# Reading a methionine-rich binding site, one mutation at a time

Methionine is the residue that gives this site its character. It lines the loops and recurs along the strands beside them, offering flexible, greasy side chains that can mold around a partner. Among them sit a few tryptophans, an aspartate, a lysine and many exposed backbone groups. A binder here has to cover the grease and still satisfy the polar groups.

The target is a DUF1579 family protein from an Acidobacteriota bacterium, and the binder is a 64-residue, three-helix miniprotein. Every structure and every outcome below was computed; nothing was measured in an assay.

Target sequence: MRMCSMNSLVAVGILTASFAAVGSAQQGPPKPAPEMAQMTYFEGSWTCSGKMSESPMGPAGAMKSTVAVRKDLNGHFQTGTIKGSMPNMPPFEGRFNSTYDAGTKQYLMMWVDNMGGWSQTASSGWKGDTLVYEGDSHMGAQTMKSRDTFTKSGAASMKHTWEMEMNGKWMPLGDETCSKK

Starting binder: MTLSQAAAFFGQQLDGDDEDDWERELSKRYFGKTDPADLTPEERAILDEVRALRAEYRRFKAAQ

A model of the two together, with the target as the first chain:
């Protein structure tokens, strides 16, 4: 018999090529999820003007806000600061961090504010010009599902609609139009 | 919009009302029913959720 299975050594090229491919994988500092590139639309400073709709919670009214959004923490997060004003109210302040979670394949938005409110919402990303975040919003002992819809209306203009789920129904609470400075 | 922004906005507008006046006002304004006893179970459940949120806003305001 012959050990032409030694010719399996000639197929070593296959093994060598395999090792070369594996050898290109490197461990370095963590890189931001490439999916974060989909959220650069929001980066910058925005001025928003909108209204709360009449609802079971109360009458309608105007509101204004400014939003500043930037990359932070080596690009692993996008961070935002919101300052809002409403008649007869102390200034409202909120902050958020957003990222992409590879484990769930969703964008996450994590919000905190000067009333002690907080939320964590998630989105599967842009569908055309529309981006929807949905999840739980908290204030004190109360939790309600919230939904925020962002719709591009131009390279530097967008619409933002928000809703709360009450007794199993999505109740529209308001909308705003934002333009980038 | 967050739950805290909604609670502050709406709670501030109704802060001065007692519970009975507030409930009647919302029943009339939003559901078109002068007597809250006429609310459907679904309408009552929505108002109860709003009542709980209003209570959180009042606790926040009292702590200022």
């Amino acid at each position: 018999m012959r050990m032409c299975s030694m010719n399996s050594l000639v197929a070593v090229g296959i093994l060598t090529a395999s090792f070369a491919a594996v050898g290109s994988a490197q461990q370095g500092p963590p890189k931001p999820a490439p999916e974060m590139a989909q959220m650069t639309y929001f980066e910058g400073s925005w001025t928003c003007s909108g209204k709360m709709s009449e609802s079971p919670m109360g009458p309608a009214g105007a509101m204004k806000s400014t939003v500043a959004v930037r990359k932070d923490l080596n690009g692993h997060f996008q961070t935002g600061t919101i300052k809002g004003s409403m008649p007869n109210m102390p200034p409202f302040e909120g902050r958020f961090n957003s990222t992409y979670d590879a484990g769930t394949k969703q964008y996450l938005m994590m919000w905190v504010d000067n009333m002690g409110g907080w939320s964590q919402t998630a989105s599967s990303g842009w569908k055309g010009d529309t981006l929807v975040y949905e999840g739980d919003s908290h204030m004190g002992a109360q939790t309600m599902k919230s939904r925020d819809t962002f719709t591009k209306s131009g390279a530097a203009s967008m619409k933002h609609t928000w809703e709360m789920e009450m007794n199993g129904k999505w109740m529209p609470l308001g909308d705003e139009t934002c333009s980038k400075k | 919009m967050t739950l805290s922004q909604a609670a502050a906005f709406f709670g501030q507008q109704l802060d001065g009302d007692d519970e009975d006046d507030w409930e009647r006002e919302l029943s009339k304004r939003y559901f078109g029913k002068t007597d809250p006893a006429d609310l459907t179970p679904e309408e009552r459940a929505i108002l109860d959720e709003v009542r709980a949120l209003r209570a959180e806003y009042r606790r926040f305001k009292a702590a200022q």

In the starting model, the binder's first helix did most of the work. L3 lay among S137, H138, M139 and M144, S4 hydrogen-bonded to D113, and F9 and F10 covered the loop around M52 and M57. Helix 2 placed Y30 against E54, S55 and P56, while helix 3 ran along M144, M166 and N167. Each candidate below was compared with the reference, the best design so far.

## 1. L3P + L14F + V50A + L53V

On helix 1, L3 packed against S137, H138, M139, Q142, T143, M144 and M164, and its backbone hydrogen-bonded to S137. L14 had no steady target contact. On helix 3, V50 touched P56 and M57, and L53 touched M57 and Q142.

Against the target, the L3P + L14F + V50A + L53V form was predicted to perform worse than the reference, which stayed unchanged. The modelled pose was too uncertain to read new contacts. Proline has no backbone NH to donate and a smaller side chain than leucine, so L3P is a plausible weak point, though the four mutations were never separated.

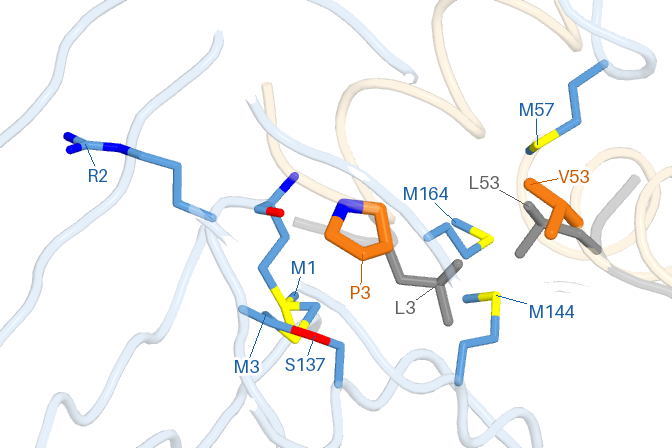
The target (blue) bound by the L3P + L14F + V50A + L53V variant, with L3P and L53V in orange over the old side chains in gray, near M57, S137, M144 and M164; it is predicted to associate less readily than the reference. Throughout, dashed lines are the polar contacts of just the one model drawn; the text counts only contacts that most of the models share.

## 2. E42H

E42, on helix 3, sat at the edge of the interface, only loosely near the target's N167 and K169.

With E42H made, the binder was predicted to bind the target worse, and the reference was kept. No reliable pose emerged for H42. A likely reason is charge: glutamate is negative and suits a neighboring lysine, whereas histidine gives up that attraction.

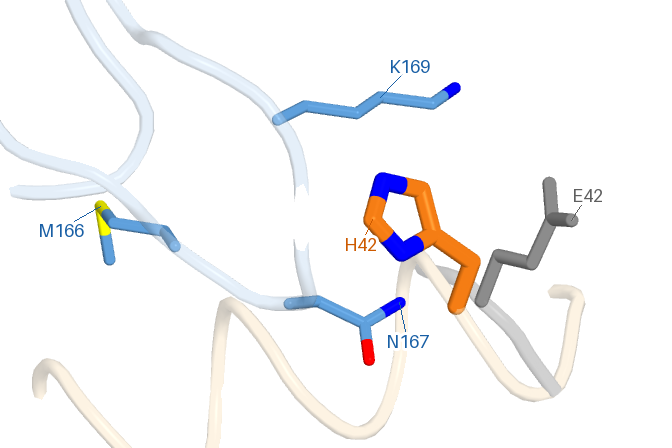
The target bound by the E42H variant, laid onto the earlier design's pose near M166, N167 and K169, and predicted to associate less readily than the reference.

## 3. E49Y

E49, also on helix 3, packed against M144 and M166, and its side chain hydrogen-bonded to the backbone of N167.

On this prediction, E49Y would make binding weaker, so the reference did not change. The model gave no trustworthy placement for Y49. Tyrosine is much bulkier than glutamate, and it may not fit the space between the methionines and N167.

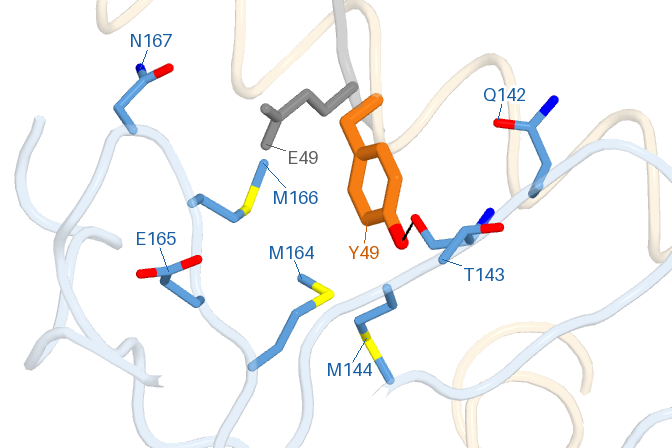
The target bound by the E49Y variant, shown near Q142, M144, M166 and N167, and predicted to associate less readily than the reference.

## 4. L3H + S4F

L3 held the same strand-side contacts described above. Its neighbor S4 hydrogen-bonded to the target's D113 and packed on M115 and M139.

As a result of L3H + S4F, affinity toward the target was predicted to be lost, and the reference stood. Contacts could not be read with confidence. Phenylalanine cannot hydrogen-bond to D113 through its side chain as serine can, which may be part of the cost; the share owed to L3H is unknown.

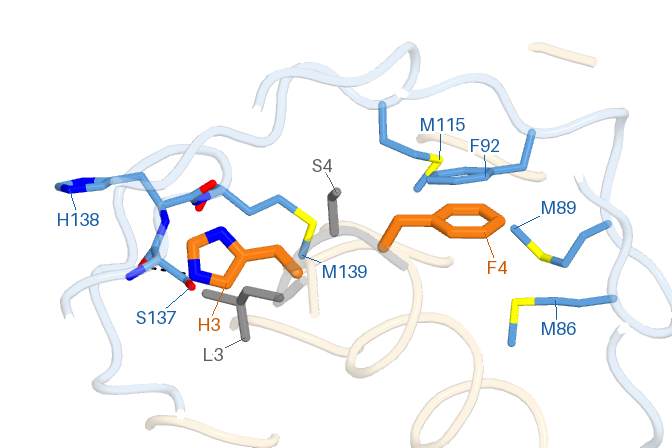
The target bound by the L3H + S4F variant, shown near M89, F92, M115, S137 and M139, and predicted to associate less readily than the reference.

## 5. A8P

A8 lay in the middle of helix 1, where its small side chain packed against M89 and M115.

For the binder carrying A8P, the association with the target was predicted to be disfavored relative to the reference, which was retained. The pose was again unreliable. Proline tends to disrupt a helix when placed inside one, and this helix carries much of the interface, so the damage may reach beyond position 8.

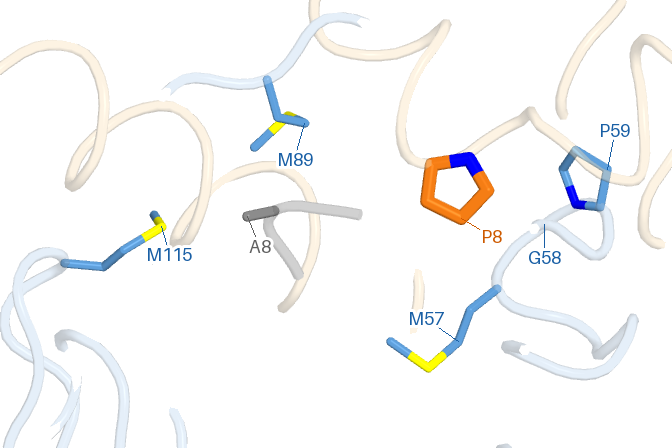
The target bound by the A8P variant, laid onto the earlier design's pose near M57, P59, M89 and M115, and predicted to associate less readily than the reference.

## 6. F10Y + Q12S

F10 packed on the target's M52, M57 and G58. Q12, farther along helix 1, packed on M89.

Against the target, the F10Y + Q12S form was predicted to perform far better than the reference and replaced it. Y10 kept the old contacts, added P59, and hydrogen-bonded to S55 and to the backbones of S53 and L173. S12 still touched M89 and gained a hydrogen bond to the backbone of P87. F9 lost its contact with A60. The likely gain is that tyrosine keeps the aromatic ring while its hydroxyl serves the loop's polar groups, though S12 may contribute too.

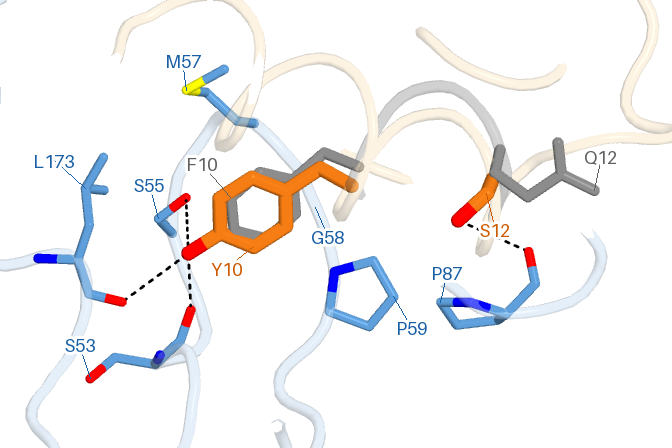
The target bound by the F10Y + Q12S variant, shown near S53, S55, M57, P59, P87 and L173, and predicted to associate more readily than the earlier reference.

## 7. Y10F + Q13I + L26Y + A45E

Y10 now had the contacts just described. Q13 packed on P59 and hydrogen-bonded to its backbone. L26, on helix 2, was loosely near P56, M57 and G58, and A45, on helix 3, packed on N167.

If Y10F + Q13I + L26Y + A45E were made, the binder would be expected to bind the target far worse; the reference kept Y10 and S12. No dependable contacts could be assigned. Y10F and Q13I both remove side-chain hydrogen-bonding groups facing the loop, a plausible cause, but the mutations came together.

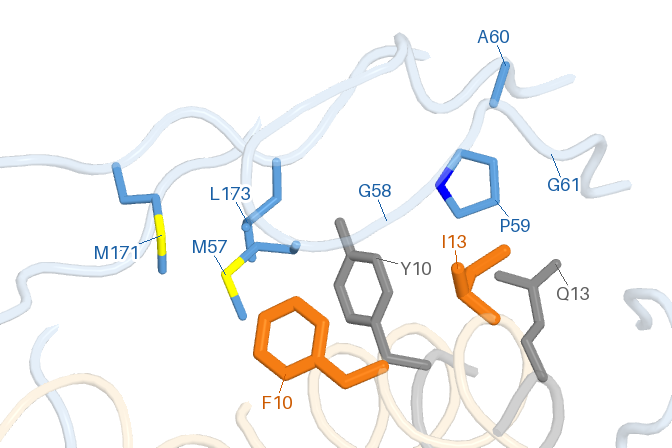
The target bound by the Y10F + Q13I + L26Y + A45E variant, with Y10F and Q13I shown near M57, G58, P59 and L173, and predicted to associate less readily than the reference.

## 8. E49Q

E49 still packed on M144 and M166 and hydrogen-bonded to the backbone of N167.

On this prediction, E49Q would make binding stronger, and Q49 joined the reference. The new side chain hydrogen-bonded to Q142 and to the backbone of T143, and packed on Q142 and M144. Nearby, Y30 gained a hydrogen bond to E54, while Y10 lost its bond to the backbone of L173. Glutamine is neutral and can both donate and accept hydrogen bonds, which probably suits this mix of amides and methionines better than a negative charge.

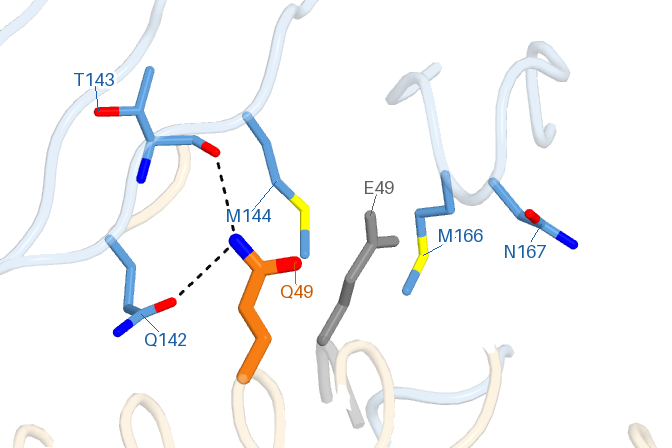
The target bound by the E49Q variant, shown near Q142, T143, M144, M166 and N167, and predicted to associate more readily than the earlier reference.

## 9. Q5I + Y30N

Q5, on helix 1, packed on F92 and W111. Y30, on helix 2, packed on S55 and P56, with hydrogen bonds to E54 and to the backbone of S55.

As a result of Q5I + Y30N, affinity toward the target was predicted to be largely lost, and neither mutation was carried forward. I5 actually added contacts with M86 and M115, but N30 kept only P56. Losing the aromatic ring and its hydrogen bonds at position 30 is the likelier cost, although the pair was not split.

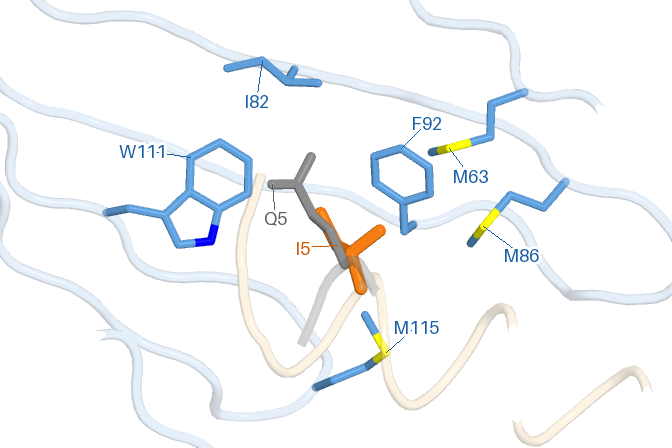
The target bound by the Q5I + Y30N variant, with Q5I shown near M63, M86, F92, W111 and M115, and predicted to associate less readily than the reference.

## 10. A52V + L53I

Both residues sit on helix 3. A52 packed on Q142, and L53 on M139 and Q142.

For the binder carrying A52V + L53I, the association with the target was predicted to be about on par with the reference, which stayed as it was. V52 still touched Q142, while I53 exchanged Q142 for M57 and kept M139. These are small changes among nonpolar side chains, consistent with little net effect.

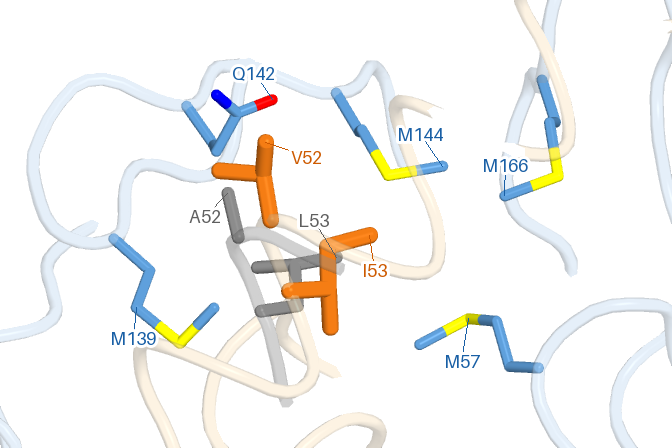
The target bound by the A52V + L53I variant, shown near M57, M139, Q142 and M144, and predicted to associate about as readily as the reference.

## 11. T2S + A7V + L26I + V50A

T2, just before helix 1, packed on W111. A7 came only loosely near M57 and M115. L26 touched P56, and V50 touched M57.

Against the target, the T2S + A7V + L26I + V50A form was predicted to perform better than the reference, and all four mutations were adopted. S2 kept W111 and hydrogen-bonded to D113, V7 packed on M139, I26 stayed on P56, and A50 touched both P56 and M57. L3 lost its backbone bond to S137 and its contacts with Q142 and T143. The larger nonpolar side chain at position 7 may help by covering M139, but no single mutation can be credited.

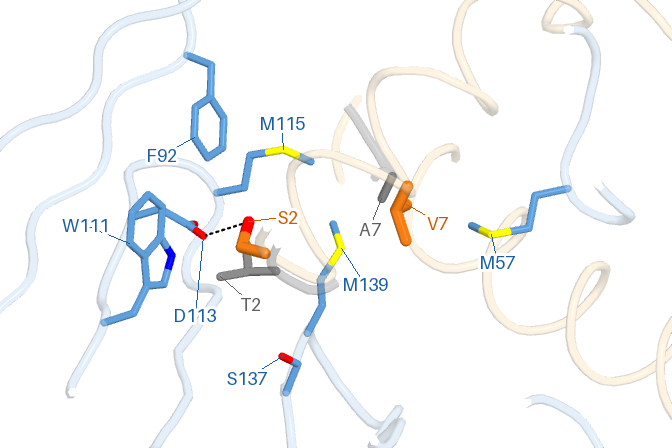
The target bound by the T2S + A7V + L26I + V50A variant, with T2S and A7V shown near W111, D113, M115 and M139, and predicted to associate more readily than the earlier reference.

## 12. Q5L + A50L

Q5 now packed on M86 and F92, and A50 on P56 and M57.

With Q5L + A50L made, the binder was predicted to bind the target far worse, so Q5 and A50 remained. L5 touched M63, M89 and F92 but no longer M86; L50 traded M57 for M166. Contacts moved rather than disappeared, and they do not explain so large a drop.

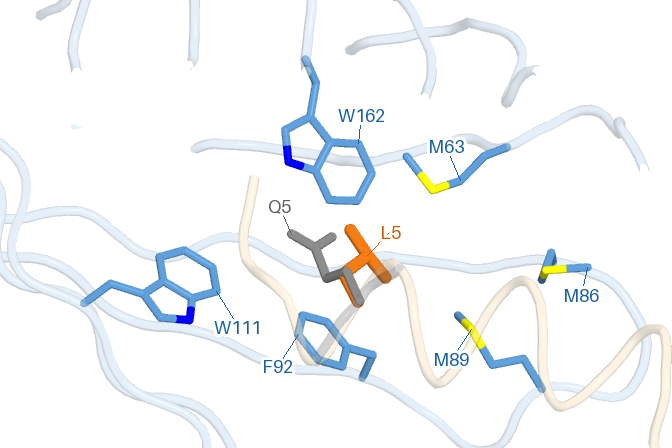
The target bound by the Q5L + A50L variant, with Q5L shown near M63, M86, M89 and F92, and predicted to associate less readily than the reference.

## 13. L3Y + Y10D + E42K + F60R

L3 packed on S137, H138, M139, M144 and M164. Y10 lay against the loop from M52 to P59 and hydrogen-bonded to the backbones of S53 and L173. E42 was loosely near N167, and F60, late in helix 3, packed on M89 and M115.

On this prediction, L3Y + Y10D + E42K + F60R would make binding far weaker, and the reference was untouched. The pose could not be trusted in detail. Placing charges at 10 and 60, where aromatic rings had met methionines, is a probable cause, with the individual shares unknown.

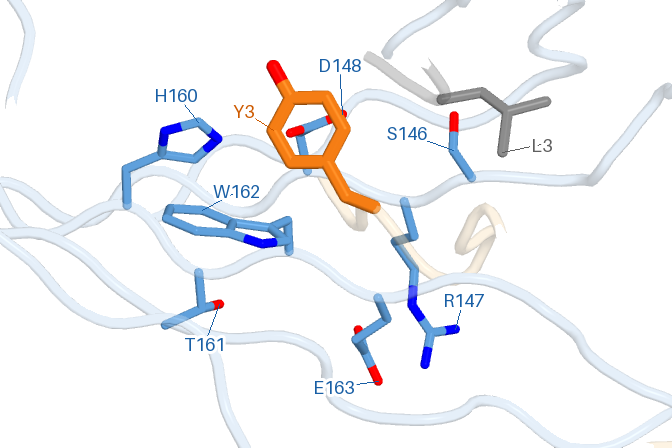
The target bound by the L3Y + Y10D + E42K + F60R variant, with L3Y laid onto the earlier design's pose near D148, H160 and W162, and predicted to associate less readily than the reference.

## 14. Q5Y + I26T

Q5 packed on M86 and F92, and I26 on P56.

As a result of Q5Y + I26T, affinity toward the target was predicted to be gained, and both mutations entered the reference. Y5 packed on M52, M63, M86 and F92 and hydrogen-bonded to the backbone of S85. T26 still touched P56. L3 regained its backbone bond to S137, and R29 gained a hydrogen bond to the backbone of S55. Tyrosine probably suits position 5 by pairing a broad aromatic surface with a polar hydroxyl.

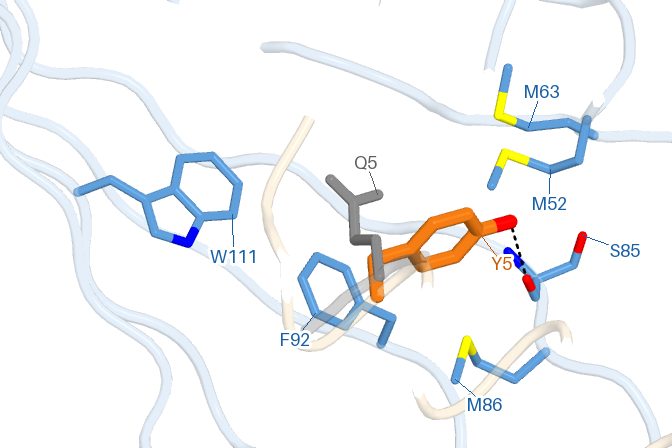
The target bound by the Q5Y + I26T variant, with Q5Y shown near M52, M63, S85, M86 and F92, and predicted to associate more readily than the earlier reference.

## 15. F9E + Y10F

F9 packed on M52, G61 and P87. Y10 packed on M52, S55, M57, G58, P59 and L173 and hydrogen-bonded to the backbone of S53.

For the binder carrying F9E + Y10F, the association with the target was predicted to be strongly disfavored relative to the reference, which kept both aromatics. E9 made only loose approaches to the loops, and F10 lost the hydrogen bond along with P59 and L173. A negative charge in a greasy patch and a missing hydroxyl could both contribute.

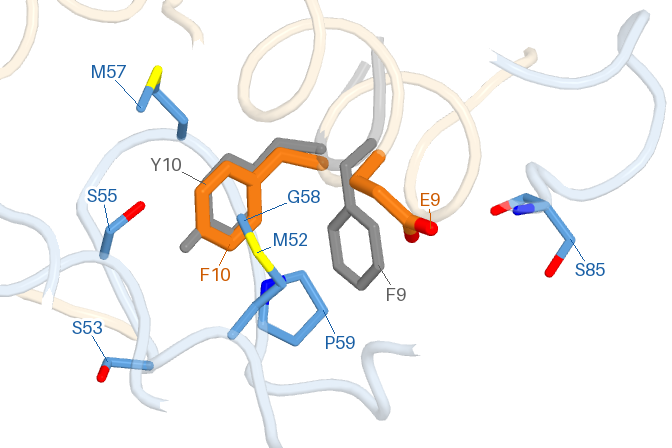
The target bound by the F9E + Y10F variant, shown near M52, S53, S55, M57, P59 and S85, and predicted to associate less readily than the reference.

## 16. R29L + F60Y

R29, on helix 2, formed a salt bridge with E54, packed on E54, G58 and P59, and hydrogen-bonded to the backbones of S55 and G58. F60 packed on M89 and M115.

Against the target, the R29L + F60Y form was predicted to perform far worse than the reference, which remained in place. L29 barely reached E54, and Y60 kept M115 but lost M89. Leucine cannot replace arginine's charge or hydrogen bonds, the likeliest reason, though F60Y may add to the loss.

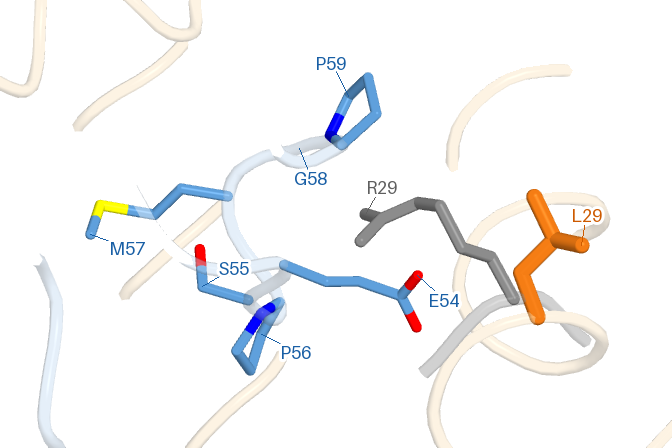
The target bound by the R29L + F60Y variant, with R29L shown near E54, S55, G58 and P59, and predicted to associate less readily than the reference.

## The final design

The best design was the candidate that introduced Q5Y + I26T, on top of F10Y, Q12S, E49Q, T2S, A7V and V50A. It was predicted to bind far better than the start, with a confidently modelled interface.

Final binder: MSLSYAVAFYGSQLDGDDEDDWERETSKRYFGKTDPADLTPEERAILDQARALRAEYRRFKAAQ

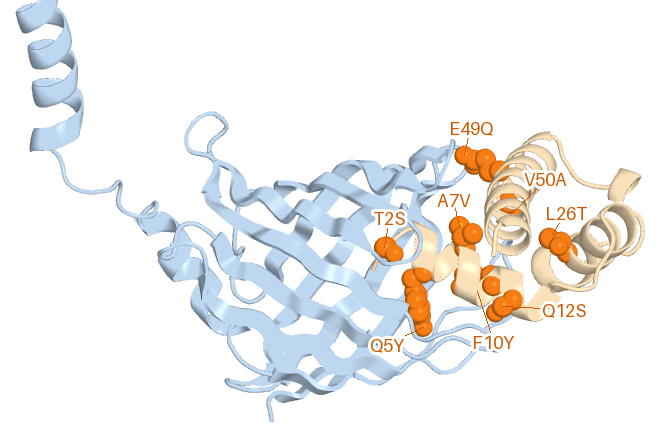
The whole final complex, with the target in pale blue, the binder in pale orange, and the side chains that differ from the start as orange spheres.

## What this target wants from a binder

The predictions favor a first helix that is aromatic but not purely greasy. Position 10 is the clearest case: tyrosine was favored over phenylalanine whenever the two were exchanged, and aspartate also fell in a losing set, though other mutations were always present. Position 5 points the same way, with tyrosine in a winning pair and isoleucine and leucine in losing ones. Phenylalanine at 9 and leucine at 3 are best kept, since every set that replaced them lost. A small hydroxyl residue at 2 and 4 can meet D113.

On helix 2, the predictions favor arginine at 29 to pair with E54 and tyrosine at 30 to cover E54, S55 and P56. Position 26 looks more forgiving, since leucine, isoleucine and threonine all reached P56.

On helix 3, glutamine at 49 was favored over glutamate, and tyrosine there was not; both were tested alone. Glutamate at 42 suits nearby K169, and histidine there was disfavored. Alanine at 50 and phenylalanine at 60 belong to the best design, but their separate value is unproven.

What to avoid is proline within helix 1, charge where aromatics meet methionines, and the assumption that more greasy contact means better predicted binding. Around these methionines, the computed gains came mostly with side chains that covered the grease and also offered a hydrogen bond.